Side-chain swaps in a minibinder for a Providencia minor fimbrial subunit

The target is a minor fimbrial subunit from Providencia: MMKNKILFLALFTLLGSGSSLAAQNNVKVKGTLVNSPCIVMPSDKNVEVDFGDIRLLDIYDSGFLFPRKELTLVLSNCDLTIAKKMKVKISGAEHGQMPGYLALNGSDNPGLGIGVELTDGTEIKINQFSSLLPIVQQGKNELKFNTFLKATAESINNKQIKAGRVTATATFLFEYE

The starting minibinder is: SPETFTEIPVGNVTYIFNSKGQQVALRIYLGFPIRDFPEDRRRLLKALEETDNPTLIKRILELLEKVDEEEKAAEEAAQ

Backbone model:
Amino acid sequence: MMKNKILFLALFTLLGSGSSLAAQNNVKVKGTLVNSPCIVMPSDKNVEVDFGDIRLLDIYDSGFLFPRKELTLVLSNCDLTIAKKMKVKISGAEHGQMPGYLALNGSDNPGLGIGVELTDGTEIKINQFSSLLPIVQQGKNELKFNTFLKATAESINNKQIKAGRVTATATFLFEYE
Amino acid sequence: SPETFTEIPVGNVTYIFNSKGQQVALRIYLGFPIRDFPEDRRRLLKALEETDNPTLIKRILELLEKVDEEEKAAEEAAQ
């Protein structure tokens, strides 16, 4: 495995590749978005939607006080003549022990899930639509969410959480009124 | 049901459109790096004990400083 020093450079590029892929905020969608109320994309501040390092010690010490990380969706070119309200559903695999929480990719941390809430603290349960949210102005609007890790009591009490990159896939579905 | 969707992946984000070209969804790849800073430091200190190469020693010392900086940033972010 000494010949795999290139693989250490690949680990090194994990941060870099994420950052360069955030340029997808500049991606042109094929075709015209005719009659679409808005164009939705992640904010530039959410590069690869990676929220920085979380200390394993903090997970065990606080249990329930994971730092909330803001996720901003930018709604561009909103046309209020088409729609003035929207609702959002986060589609994904639900955690088997924590209803309403998003399950992680892989199997390394079965005691961890991801919660999502509006910035006012209103919970958005996985696979359920939010309440109707206003689109407040023509053109550019923002939707802000807090995302956070949650651990089962068992995983905390038995110290079963493993260090490493924890990932999940969330699909934000939009409906307009 | 012949509804078709166009999915266009761009990095860790996938844009999803219906057959009329209207965006109906956005798929996002979320990442939360959990770090065990004491273990990272332990590994670096072990590597430092196992080498007498001055160039590698210098690099390991730089990595120890970087780990300290990363830990402070993570601690502040948890405020």

All structures and binding effects described here are computed predictions, not measurements.

Trial 1 makes the swap E62L in the binder's second helix, and predicted binding is greatly improved. Glu62 has no lasting target contact, whereas leucine grazes target Ile39 and Asn77. The binder also shifts, bringing its Leu30 against target Ala168 and its Arg59 into a hydrogen bond with target Ser36, so the benefit may come partly from repositioning. This variant becomes the baseline.

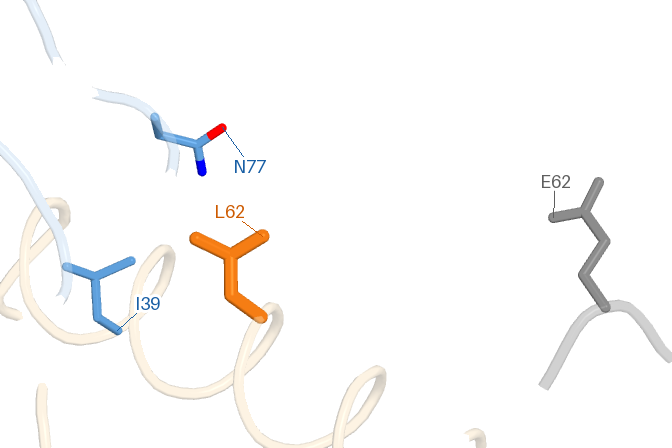
E62L near target Ile39 and Asn77, with the old binder laid onto the new pose, the old side chain gray, the new one orange and target residues blue. Dashes in these pictures mark polar contacts in a single prediction; only those that persist from model to model count as bonds in the text.

Trial 2, N12G in a binder loop, scores below the baseline. Asn12 hydrogen-bonds to the backbone of target Val47, which glycine only brushes. The pose moves, perhaps for want of this polar anchor, and Asn12 stays.

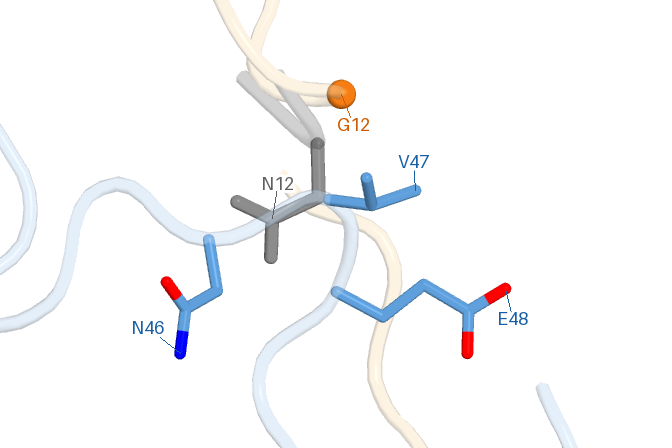
N12G beside target Asn46, Val47 and Glu48.

Trial 3, L62A in the second helix, is expected to reduce affinity. Alanine loses the light contacts with target Ile39 and Asn77, and the binder shifts. Leu62 is kept, its longer nonpolar side chain apparently offering something beyond the removal of glutamate's charge.

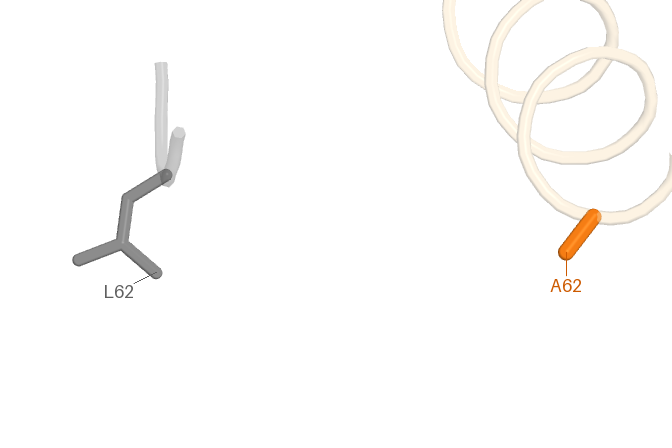
L62A, with the old binder laid onto the new pose.

In trial 4, Y15L in the second strand is disfavored by the calculation. Tyr15 rests against target Met41, while leucine only skims Met41 and Val40 in an altered pose. A broad aromatic ring probably covers the methionine better, and tyrosine remains.

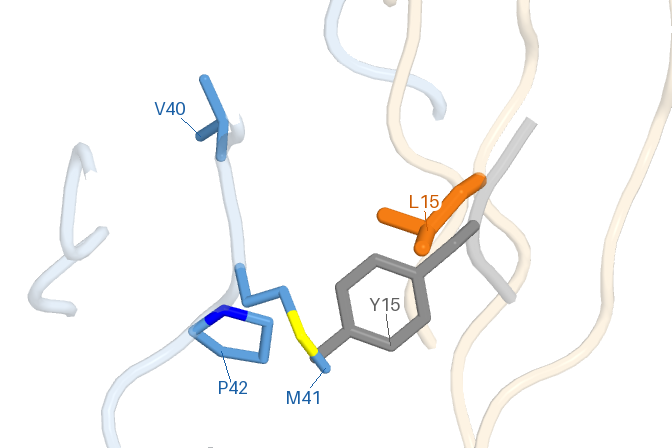
Y15L beside target Val40, Met41 and Pro42.

Trial 5 places R59H in the second helix, and predicted binding is improved. Histidine gives up arginine's hydrogen bond to target Ser36 but still lies against target Ile39. Binder Leu26 meanwhile trades target Pro42 for Val40 and Phe172, suggesting that the compact ring lets the interface settle more snugly. His59 joins the baseline.

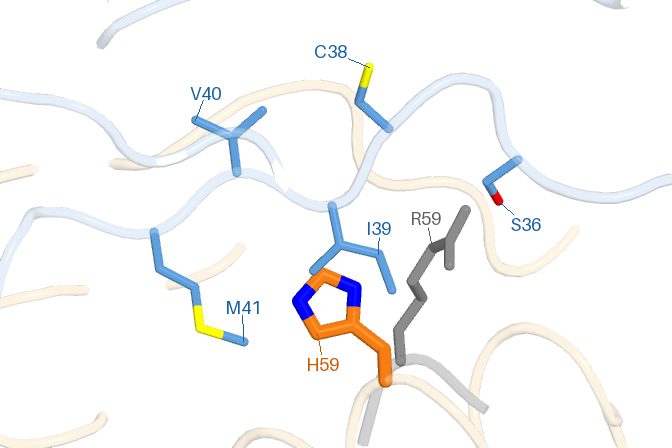
R59H with target Ser36, Ile39 and their neighbors.

Trial 6, L26I in the third strand, leaves predicted binding essentially unchanged. Both isomers contact target Leu73, Phe172 and Phe174 and keep the backbone hydrogen bond to Phe172, with isoleucine touching target Pro42 in place of Val40. This hydrophobic site seems to accept either shape, and Leu26 stays.

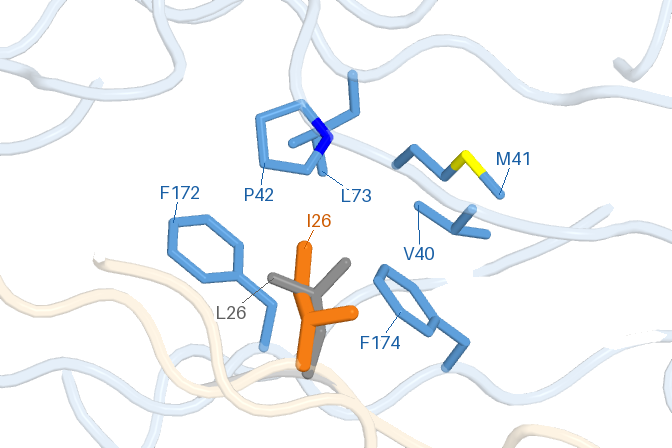
L26I among target Val40, Pro42, Leu73, Phe172 and Phe174.

Trial 7, Y15A in the second strand, is predicted to diminish binding sharply. Alanine loses tyrosine's packing against target Met41 and Pro42, and the binder moves, its third strand losing side-chain contacts with target Ala168, Thr171 and Phe172. The order of tyrosine, then leucine, then alanine suggests that side-chain surface matters here. Tyr15 is retained.

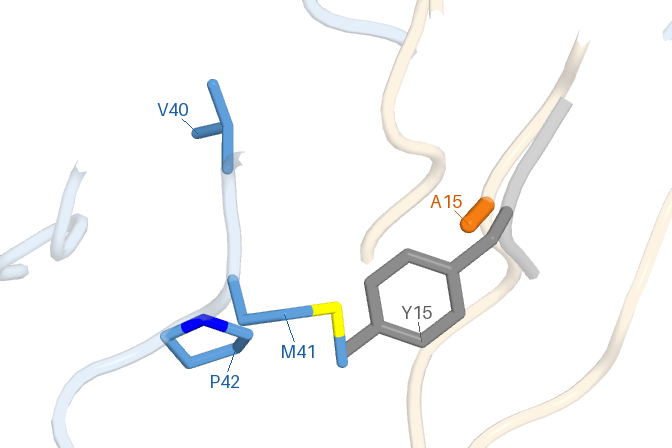
Y15A beside target Val40, Met41 and Pro42.

In trial 8, T55I in the second helix scores about level with the baseline. Threonine lightly touches target Val34 and Ser36, and isoleucine sits more firmly on Val34. The added nonpolar contact brings no clear gain, and the swap is not kept.

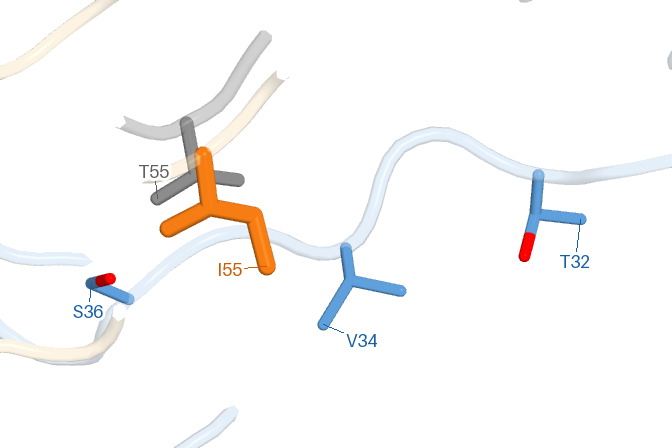
T55I near target Thr32, Val34 and Ser36.

Trial 9, Q23Y in the loop before the third strand, is strongly disfavored. Gln23 lies against target Val40 and hydrogen-bonds to its backbone. With tyrosine, the binder cannot be placed reliably, so its contacts are unknown. The bulky ring may be unable to replace the slender amide, and Gln23 stays.

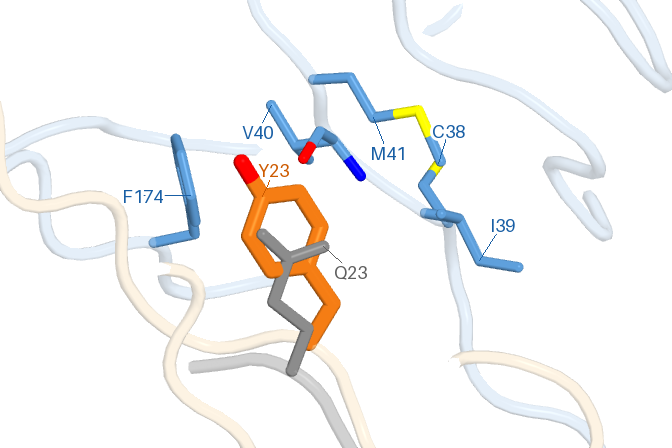
Q23Y laid onto the earlier pose, near target Ile39, Val40 and Phe174.

Trial 10, E70Y in the second helix, scores far below the baseline. Glu70 sits near the like charge of target Asp44, so a neutral replacement might seem helpful, yet the tyrosine variant has no dependable pose. The contacts do not explain the result, and the swap is dropped.

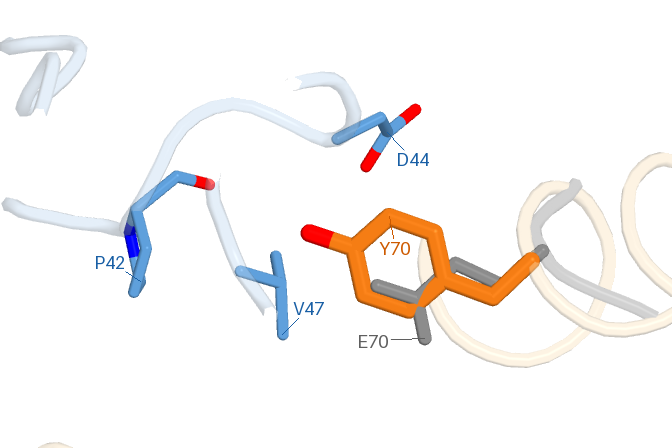
E70Y laid onto the earlier pose, near target Pro42, Asp44 and Val47.

In trial 11, H59I in the same helix is expected to reduce affinity greatly. Isoleucine loses histidine's contact with target Ile39, and as the pose shifts, binder Leu26 gives up its packing on target Val40 and Phe172. Since arginine and histidine both reach Ile39, shape or reach probably matters more than hydrophobicity. His59 remains.

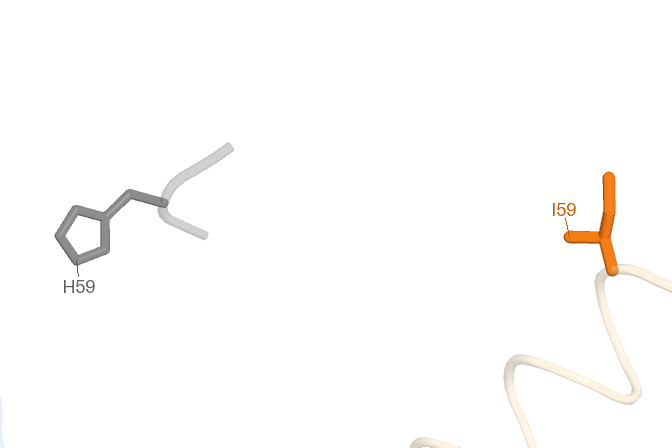
H59I, with the old binder laid onto the new pose.

Trial 12, F32P in the loop after the third strand, is predicted to boost binding. Both residues lie against target Arg165, but with proline, binder Arg35 gains a salt bridge to target Glu48. Proline restricts the backbone and may hold the loop in a shape suited to that pairing. Pro32 enters the baseline.

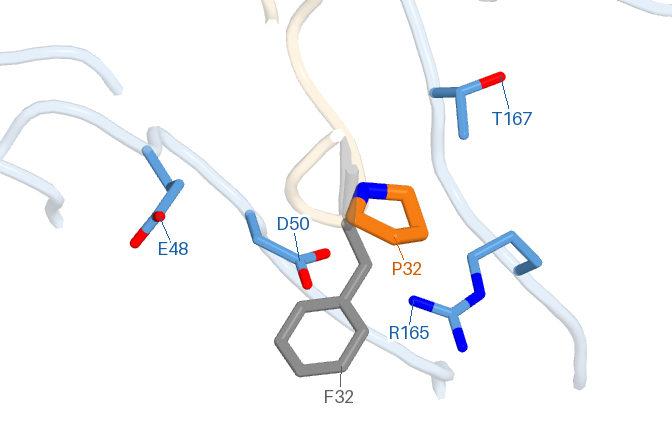
F32P with target Glu48, Asp50, Arg165 and Thr167.

With T55V in the second helix, trial 13 leaves predicted binding about the same. In this baseline threonine grazes target Leu33, while the similarly sized valine grazes target Thr32 and Ser36. The position appears peripheral, and Thr55 stays.

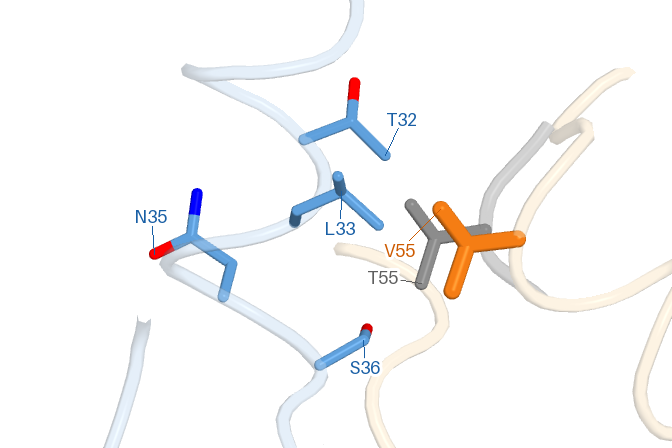
T55V near target Thr32, Leu33, Asn35 and Ser36.

Trial 14 combines I28F in the third strand with P32K in the following loop, and the calculation shows no clear preference. Phenylalanine keeps isoleucine's contacts with target Leu71 and Phe172 and adds Pro42 and Leu73. Lysine still touches target Arg165 but brings a like charge beside it. Extra packing may offset repulsion, or both swaps may matter little. Neither is kept.

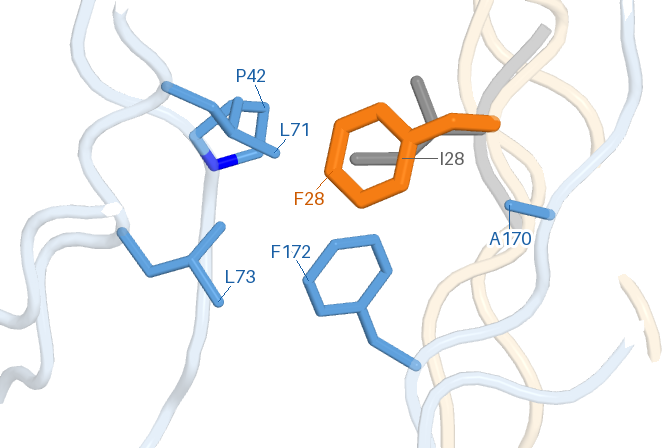
I28F among target Pro42, Leu71, Leu73, Ala170 and Phe172.

Trial 15 pairs the loop swaps Q23M and P32N, and predicted binding is reduced. Methionine still touches target Val40 but cannot donate glutamine's hydrogen bond to its backbone. Asparagine contacts target Asp50 instead of Arg165, and the salt bridge from binder Arg35 to target Glu48 disappears. Either loss could be responsible, and the baseline stands.

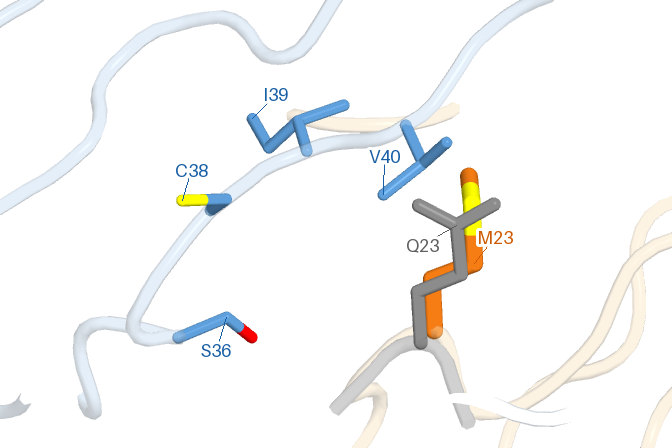
Q23M beside target Ser36, Cys38, Ile39 and Val40.

In trial 16, L63I and E69R, both in the second helix, are together expected to enhance affinity. Binder position 63 moves its packing from target Met41 to Ile39. Arg69 forms a salt bridge with target Asp44, where Glu69 had no stable contact, and binder Lys66 gains packing against target Pro42. Charge complementarity is a plausible contributor, although neither swap is tested alone. Both are carried forward.

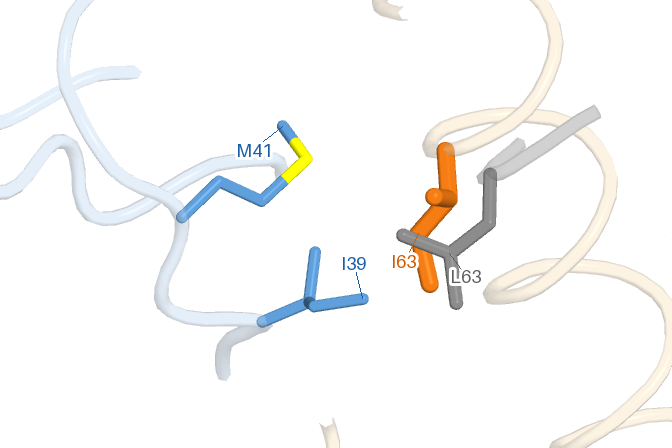
L63I beside target Ile39 and Met41.

Trial 17 joins F17K in the second strand to G31N just after the third, and scores far below the baseline. Lysine loses phenylalanine's nonpolar contact with target Ile39. Asparagine exchanges glycine's backbone hydrogen bond to target Val49 for bonds to target Arg165 and Val166. The pose shifts, and binder Pro32 and Pro33 lose their packing. The new bonds apparently fail to compensate, but the effects of the two swaps cannot be separated. Both are dropped.

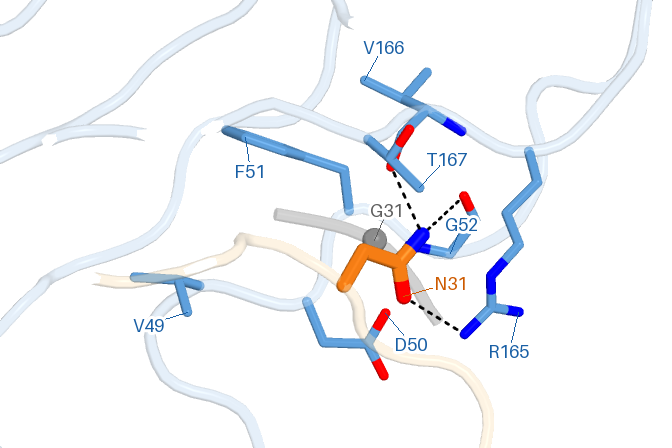
G31N with target Val49, Arg165, Val166, Thr167 and nearby residues.

Trial 18, E70G in the second helix, leaves predicted binding effectively unchanged. Glycine removes both the like charge near target Asp44 and a contact with target Val47, effects that may cancel. Glu70 stays.

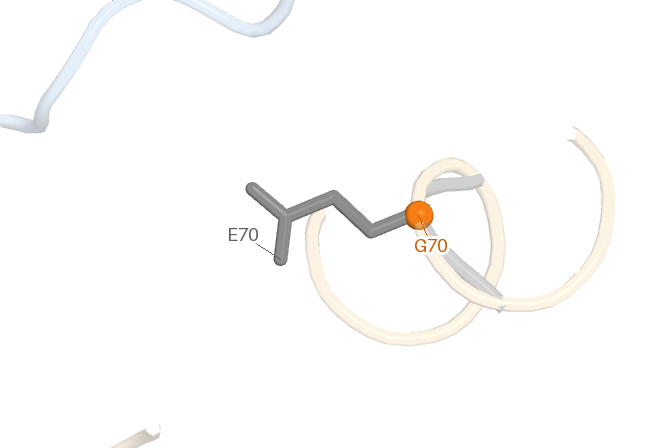
E70G, with the old binder laid onto the new pose.

The best design overall comes from trial 16, carries F32P, R59H, E62L, L63I and E69R, and scores far above the start: SPETFTEIPVGNVTYIFNSKGQQVALRIYLGPPIRDFPEDRRRLLKALEETDNPTLIKHILLILEKVDREEKAAEEAAQ

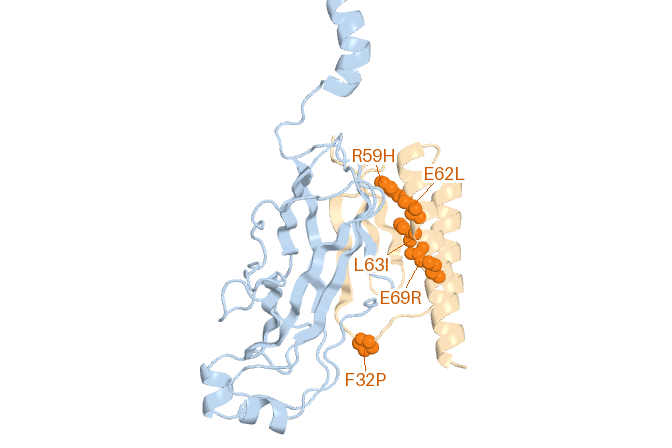
The final complex, with the target pale blue, the binder pale orange and side chains that differ from the start as orange spheres.

The predictions favor a binder whose third strand pairs, backbone to backbone, with the target strand from Ala168 to Phe174, presenting hydrophobic side chains at binder positions 26, 28 and 30. The target stretch from Ile39 to Pro42 is best served by binder Tyr15 and Phe17 as aromatic cover, Gln23 as a hydrogen-bonding amide, and His59, Leu62 and Ile63 on the adjacent helix. Elsewhere, the preferred binder has asparagine at 12, glycine and proline at 31 and 32, and positive charges at 35, 66 and 69 facing target Glu48 and Asp44.

The calculations tolerate modest changes at binder positions 26 and 55. They disfavor smaller side chains at 12, 15 and 62, isoleucine at 59, and tyrosine at 23 or 70, as well as the pairs Q23M with P32N and F17K with G31N.